Designing a minibinder against an Imm33-like domain

The binder covers a mixed surface on an Imm33-like domain-containing protein from Hymenobacter: a patch of aromatic and aliphatic side chains, bordered by acidic loops and the target's C-terminal tail. The binder has 92 residues, and its third helix supplies most of the starting contacts.

Target sequence: MAGFESFVEAQQQVCAAFDVEWKPFGFDAIVGVSRNLGQVPPTHGLRLVSEQDGVEWFLWSGEYTDADDFFEPVHASHLIERAPKVIRYLALSSGFRFLIDDAGYEDVWFDEALLLP

Starting binder: NASREAERELARRLAPVIASARRDLERLARENPGEEIIERYFRALDEIIEEAVRGEPGKRERVIRRLERLVGMIFRLKLVKNMRRLREEREQ

Backbone model:
Amino acid sequence: MAGFESFVEAQQQVCAAFDVEWKPFGFDAIVGVSRNLGQVPPTHGLRLVSEQDGVEWFLWSGEYTDADDFFEPVHASHLIERAPKVIRYLALSSGFRFLIDDAGYEDVWFDEALLLP
Amino acid sequence: NASREAERELARRLAPVIASARRDLERLARENPGEEIIERYFRALDEIIEEAVRGEPGKRERVIRRLERLVGMIFRLKLVKNMRRLREEREQ
């Protein structure tokens, strides 16, 4: 299968493209994912700060809703099958967001509101 | 005149956003009683409403930016609460 090293190289390339120091984001980390992740375009992600080894990345496809069970915790390794295209963004630092679709559209930006208290 | 027209446009533009923000804060408060950050966000929303009602010329863009920033902060807080919930579910 495409190796773990292939995903690391993609993360390094994305970090370089956005002037972020690469730090590993491993597949044992927990991410919050919508139940429909990878099933409909577009796919969104954002990274919050966590101070207690909590979930930092929130990833969803289609429309966000406020349902209590909208996000579920999974190991990032689940993304290899569910949404491999998001893995390259996961080494970006807190405050980053992305929006991608199935046709190659990509938007990556820093959202300072994510870091405000 | 132009001032009255600007006041009507601002009220129409902001009212649905303000109502949505208030609903989010009320839910956050019910689920997280006594948290000071939520109380601060209620006060910030009230200040934005008061400024919007005054309708001062030259302040329209400031009011809009303050509201947009607060909406983003509320969204972040909703996700922070989800982050804590997801961590707690893992420990069980």
């Amino acid at each position: 299968m495409a190796g773990f090293e292939s995903f690391v190289e993609a993360q390094q390339q994305v970090c370089a493209a956005f002037d972020v120091e690469w730090k590993p984001f491993g597949f044992d980390a927990i991410v919050g994912v919508s139940r429909n992740l990878g099933q409909v375009p577009p796919t969104h992600g954002l990274r919050l700060v966590s101070e207690q080894d909590g979930v930092e990345w929130f990833l969803w496809s289609g429309e966000y809703t406020d349902a209590d069970d909208f996000f579920e915790p999974v190991h990032a390794s689940h993304l290899i099958e569910r949404a491999p295209k998001v893995i390259r963004y996961l080494a970006l630092s807190s405050g980053f967001r992305f929006l991608i679709d199935d046709a190659g559209y990509e938007d990556v930006w820093f959202d300072e509101a994510l870091l405000l208290p | 005149n132009a001032s009255r027209e600007a006041e009507r446009e601002l009220a129409r533009r902001l009212a649905p956003v303000i109502a949505s923000a208030r609903r989010d804060l009320e839910r956050l408060a019910r689920e997280n009683p006594g948290e000071e950050i939520i109380e601060r966000y209620f006060r910030a929303l009230d200040e934005i409403i008061e400024e919007a009602v005054r309708g001062e010329p030259g302040k329209r863009e400031r009011v809009i930016r303050r509201l947009e920033r607060l909406v983003g902060m509320i969204f972040r807080l909703k996700l922070v609460k989800n982050m804590r919930r997801l961590r707690e579910e893992r420990e069980q």

All structures and binding effects here are computed, and would need experiments to confirm them. Substitutions always refer to the binder, and each variant is made from and compared with the current lead, initially the starting design.

Variant 1. The pair p.Arg27Asn + p.Lys78Tyr is predicted to be strongly deleterious. In the lead, helix 1's Arg27 forms a salt bridge with target Asp68 and hydrogen-bonds to the Asp66 backbone, while helix 3's Lys78 pairs with the Asp66 side chain. The variant cannot be placed reliably, plausibly because this acidic loop loses both positive partners.

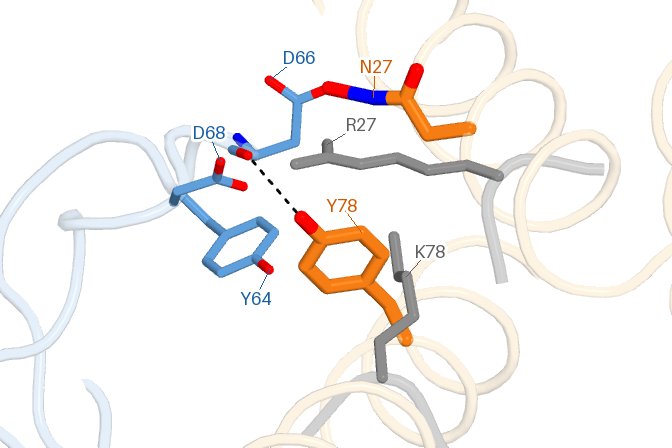
Substitutions p.Arg27Asn + p.Lys78Tyr near target Asp66 and Asp68, with old side chains gray, new ones orange and target residues blue. Dashes in these pictures mark polar contacts in a single prediction; the text goes by what most predictions agree on, which may be fewer bonds.

Variant 2. With p.Lys78Asn + p.Met83Val, the design is a much poorer predicted binder. Asparagine cannot replace the charge facing target Asp66, and valine is shorter than the methionine that rests against target Ser50, Val55 and Phe58. No dependable binding mode emerges, and either change could be responsible.

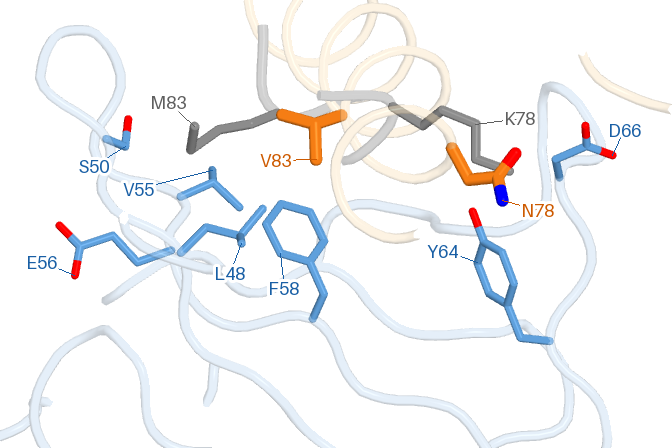
Substitutions p.Lys78Asn + p.Met83Val with target Ser50, Val55, Phe58 and Asp66.

Variant 3. On its own, p.Phe75Tyr is far inferior by the score. Phe75, on helix 3, nestles against target Leu46, Trp60 and Tyr64. Adding just a hydroxyl leaves the complex uncertain, suggesting that this hydrophobic site has no good place for a polar group at the ring's tip.

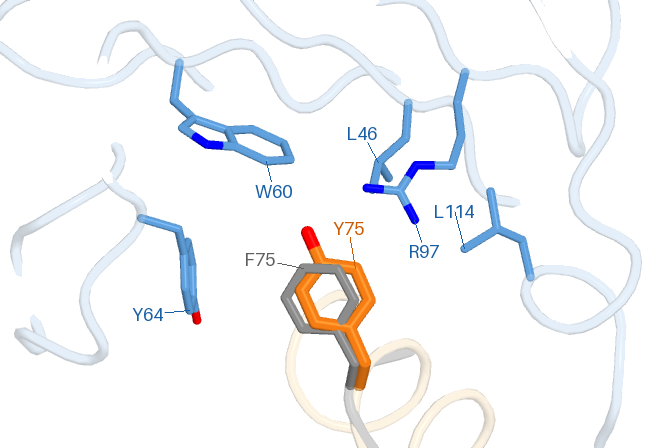
Substitution p.Phe75Tyr, overlaid on the earlier pose, with target Leu46, Trp60 and Tyr64.

Variant 4. Together, p.Asn82Gln + p.Arg87Phe are predicted to be beneficial, and this becomes the current lead. Both sit late in helix 3. Asn82 lay against target Phe58, whereas the longer glutamine hydrogen-bonds to the Ala67 backbone. Arg87 only grazed target Gln52 and Gly54, whereas phenylalanine covers Asp53, Val55 and Pro73. Nearby, binder Arg76 trades its contacts with target Leu116 for Leu48. Either the hydrogen bond or the added nonpolar contact could explain the gain.

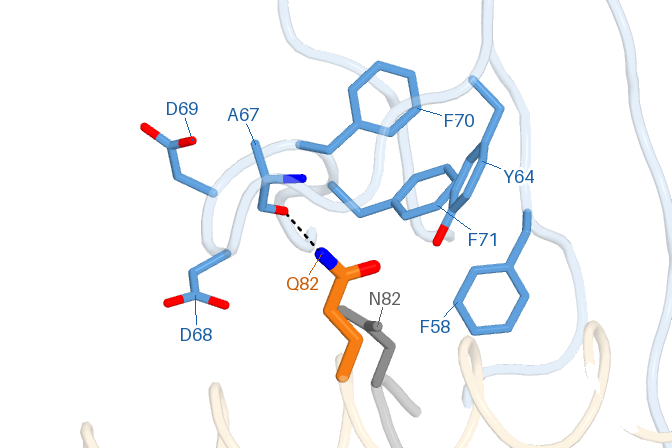
Substitution p.Asn82Gln with target Phe58 and the loop from Ala67 to Phe71.

Variant 5. Tried in the new background, p.Phe75Tyr is predicted to be strongly deleterious again. The phenylalanine still meets target Leu46, Trp60 and Tyr64, and the tyrosine version still has no trustworthy placement. The changes farther along the helix apparently cannot compensate.

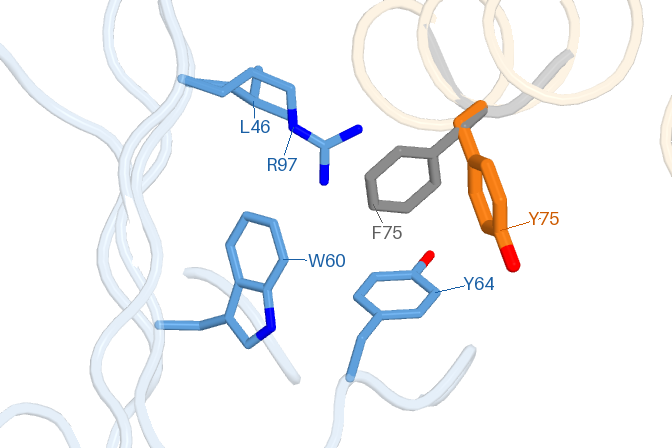
Substitution p.Phe75Tyr, overlaid on the earlier pose, with target Leu46, Trp60, Tyr64 and Arg97.

Variant 6. Combining p.Met73Leu + p.Arg76Thr gives a far poorer predicted binder. These helix 3 positions face the target's tail: Met73 touches Ala113 and Leu116, while Arg76 lies along Leu48 and Leu114 and forms a salt bridge with Glu51. Threonine has neither that reach nor that charge, and branched leucine may fit differently from methionine. The variant's position on the target is unresolved.

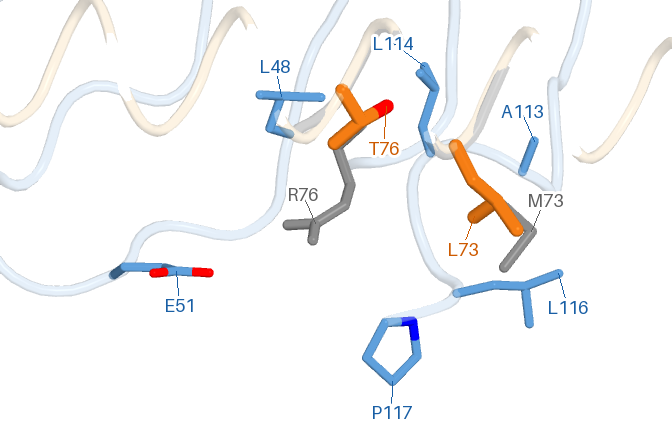
Substitutions p.Met73Leu + p.Arg76Thr, overlaid on the earlier pose, with target Leu48, Glu51, Ala113, Leu114 and Leu116.

Variant 7. The single substitution p.Leu86Arg is superior by the score and is carried forward. In the lead, Leu86 only brushes target Asp68, Phe71 and Pro73. Arginine extends from helix 3 to lie against Asp69 and hydrogen-bond to the Phe71 backbone. Binder Gln82 also gains contact with target Asp68 and hydrogen bonds to the Phe70 and Phe71 backbones. A long, positive hydrogen-bond donor seems well suited to this acidic loop.

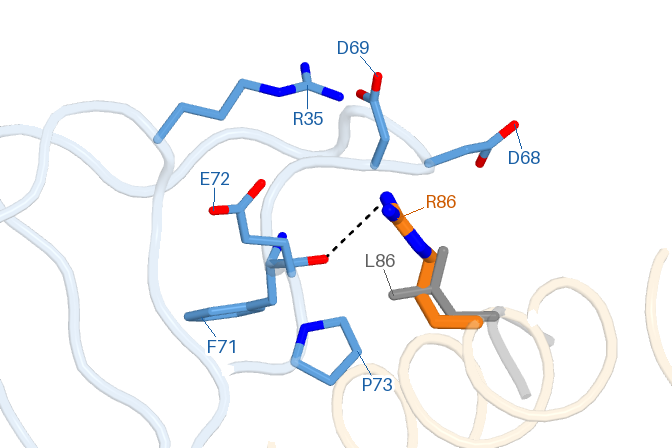
Substitution p.Leu86Arg with target Asp68, Asp69, Phe71 and Pro73.

Variant 8. The pair p.Phe75Leu + p.Arg84Ile is markedly inferior by the score. Leucine keeps target Leu46 and Tyr64 but no longer reaches Trp60. Arg84 only skimmed target Asp53, and isoleucine makes no lasting contact. Binder Gln82 also loses part of its hold on target Phe70 and Phe71. An underfilled aromatic site is a likely cause, though removing a positive charge may contribute.

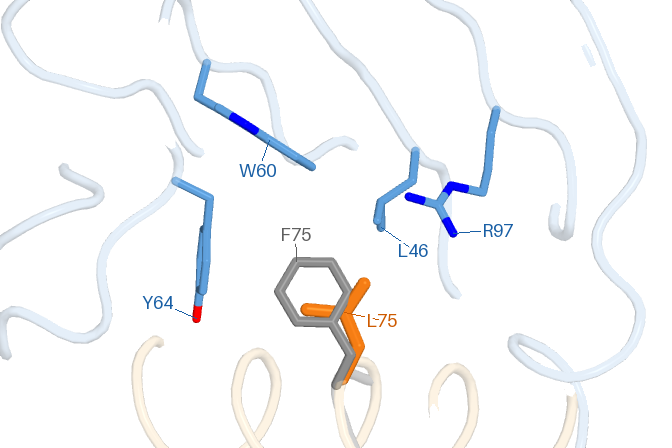
Substitution p.Phe75Leu with target Leu46, Trp60 and Tyr64.

Variant 9. Introducing p.Asp24Pro + p.Arg40Met is predicted to be highly deleterious. Asp24 sits near the like-charged target Asp66, and helix 2's Arg40 hardly meets target Pro117, so the old contacts do not explain why no reliable complex results. Proline may disrupt helix 1, outweighing any relief from repulsion.

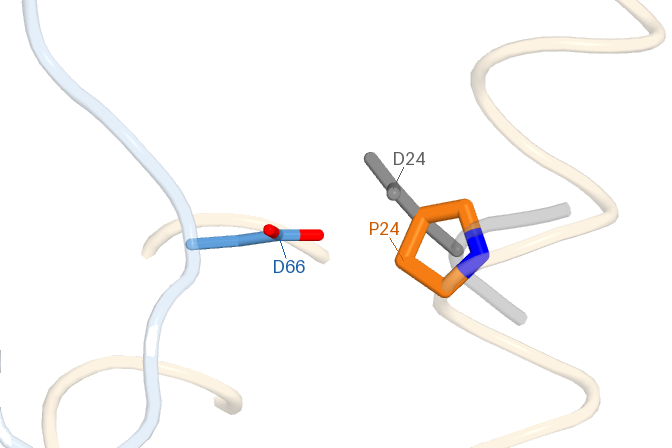
Substitution p.Asp24Pro with target Asp66.

Variant 10. A much poorer predicted binder results from p.Met73Gly + p.Gln82Arg. Glycine gives up the contacts with target Ala113 and Leu116 and may destabilize the helix. Arg82 forms salt bridges with target Asp66 and Asp68, but sacrifices glutamine's hydrogen bonds to the Ala67, Phe70 and Phe71 backbones. Binder Phe75 also loses target Trp60, and binder Leu79 loses target Leu46. The new charge pairs do not appear to offset these losses.

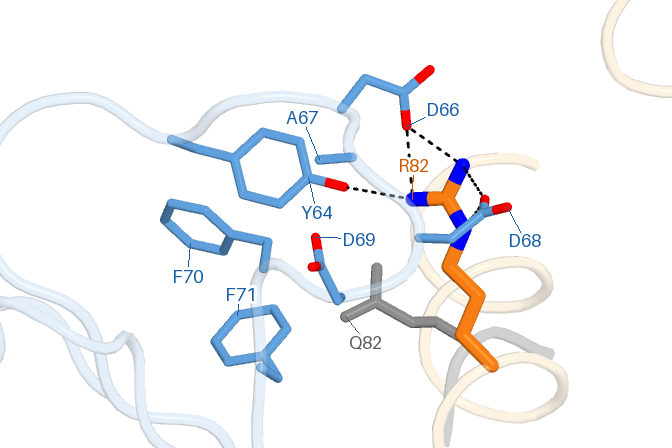
Substitution p.Gln82Arg with the target loop from Asp66 to Phe71.

Variant 11. By the score, p.Arg76Gln + p.Phe87Leu is far inferior. Gln76 retains target Leu48 and Leu114 and adds a hydrogen bond to the Ala113 backbone, but carries no charge. Leu87 touches target Pro73 instead of Asp53 and Val55. Elsewhere, binder Met73 loses target Ala113, and binder Phe75 loses target Leu46. Looser packing may be the cause, but the two effects cannot be separated.

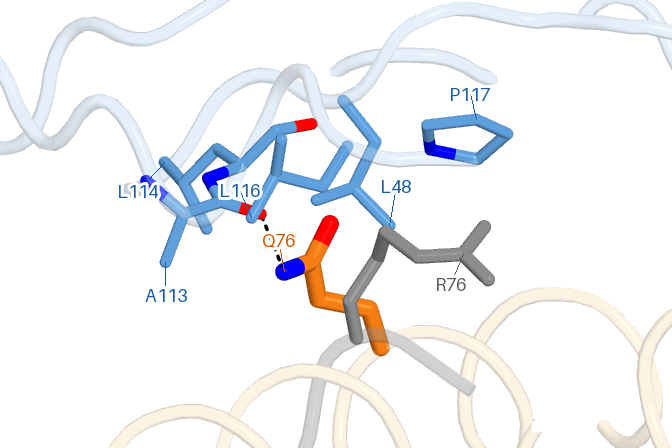
Substitution p.Arg76Gln with target Leu48, Ala113 and Leu114.

Variant 12. With p.Gly72Ala + p.Val80Arg, the design is a better predicted binder and takes over as the current lead. Ala72, like the glycine, only skirts the target's tail, though alanine generally steadies a helix. Val80 merely touched target Glu51. Arginine keeps that contact, lies along Leu48, forms salt bridges with Glu51 and Asp53, and hydrogen-bonds to the Val55 backbone. Binder Ile37 and Tyr41 lose touch with target Pro117. Arg80 is the likelier source of the gain, but it is not tested alone.

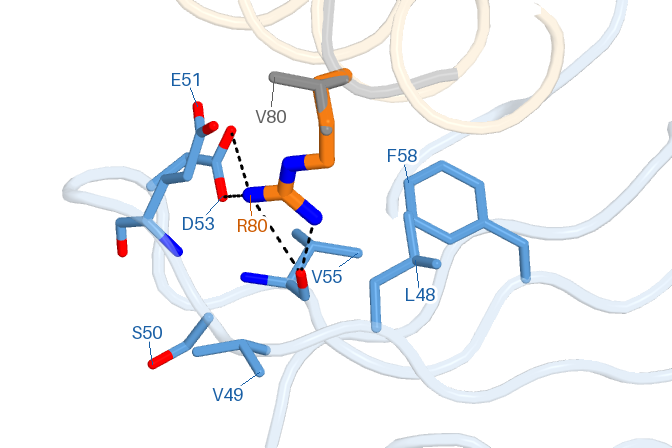
Substitution p.Val80Arg with target Leu48, Glu51, Asp53 and Val55.

Variant 13. Together, p.Arg27Ala + p.Phe75Trp are predicted to be deleterious. Alanine forfeits the salt bridge to target Asp68. Tryptophan keeps target Leu46, Trp60 and Tyr64, reaches Arg97 and hydrogen-bonds to Tyr64, so a larger ring can be accommodated in the model. However, binder Arg69 and Met73 lose target Ala113. The setback could reflect the missing charge, a shift caused by the bulkier ring, or both.

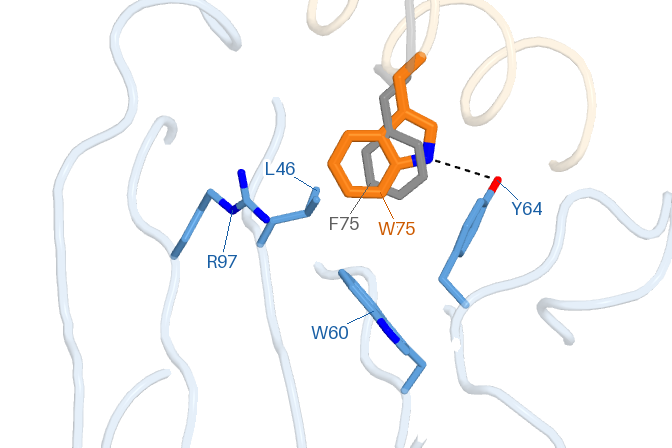
Substitution p.Phe75Trp with target Leu46, Trp60, Tyr64 and Arg97.

Variant 14. The combination p.Arg27Gln + p.Arg76Asp is a far poorer predicted binder, with no convincing placement. Glutamine removes the charge facing target Asp68. Arg76 had rested on target Leu48 and Leu114 while hydrogen-bonding to the Ala113, Leu114 and Leu116 backbones. Aspartate is short, cannot donate those bonds, and is probably unwelcome on such an acidic target.

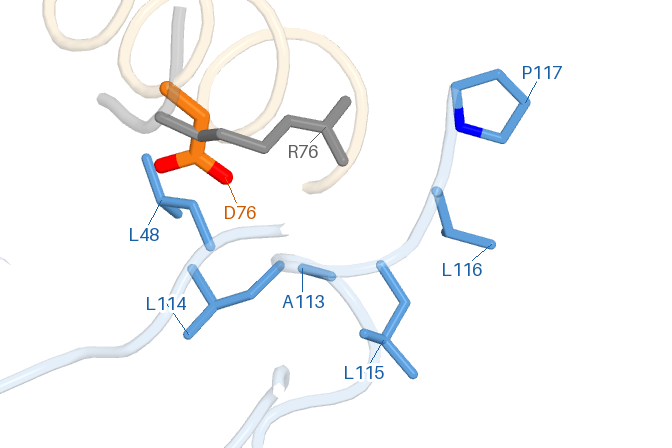
Substitution p.Arg76Asp with target Leu48, Ala113, Leu114 and Leu116.

Variant 15. The pair p.Ala11Arg + p.Ala44Leu is predicted to be about neutral, and the lead stays. These positions, on helices 1 and 2, make no persistent target contact before or after, which probably explains the indifference.

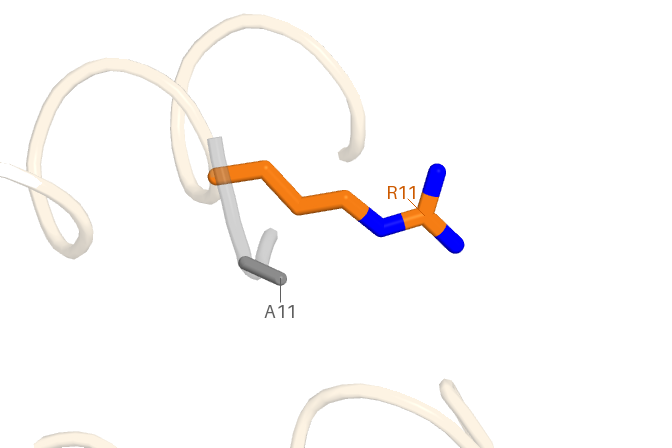
Substitution p.Ala11Arg, with no target residue close enough to draw.

Variant 16. With p.Ala2Pro + p.Ile64Leu, the score is essentially unchanged, and the pair is not kept. Neither position engages the target in either form. Proline is usually easier to tolerate at the start of a helix, and the helix 3 change is conservative.

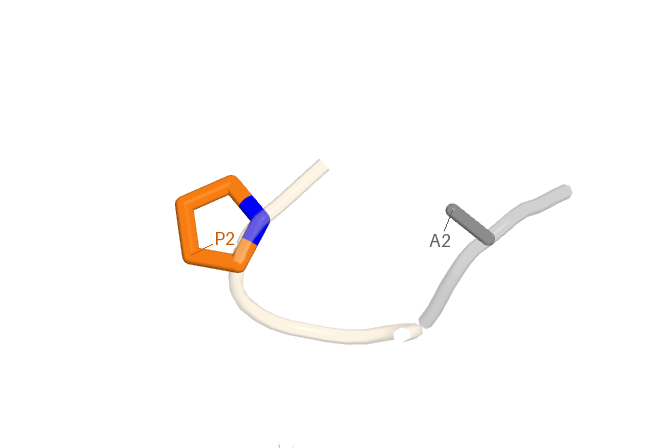
Substitution p.Ala2Pro, with the old binder overlaid on the new pose and no target residue close enough to draw.

The best design overall is variant 12, carrying p.Gly72Ala + p.Val80Arg + p.Asn82Gln + p.Leu86Arg + p.Arg87Phe. It is a far better predicted binder than the starting design, and its interface is modelled with confidence.

Final binder: NASREAERELARRLAPVIASARRDLERLARENPGEEIIERYFRALDEIIEEAVRGEPGKRERVIRRLERLVAMIFRLKLRKQMRRRFEEREQ

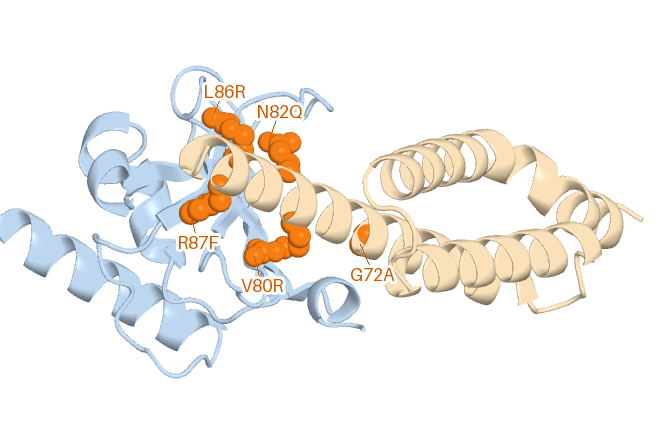
The final complex, with the target pale blue, the binder pale orange and side chains that differ from the start as orange spheres.

For this target, the predictions favor a helix with a hydrophobic center and long polar side chains around it. Binder Phe75 and Leu79 cover the patch around target Leu46 and Tyr64, Met83 and Phe87 cover Val55 and Pro73, and Met73 rests on the tail. At the acidic edges, they favor positive residues: Arg27 and Arg85 toward target Asp68, Lys78 toward Asp66, Arg80 toward Glu51 and Asp53, and Arg69 toward Glu112. Binder Arg76, Gln82 and Arg86 supply hydrogen bonds to exposed target backbone.

The clearest single-substitution lessons are to prefer arginine over leucine at binder position 86 and to avoid tyrosine at 75. Less directly, the paired substitutions argue against shrinking positions 73, 75, 83 or 87, removing the charge at 27, 76 or 78, exchanging Gln82 for arginine, or placing proline in the middle of helix 1.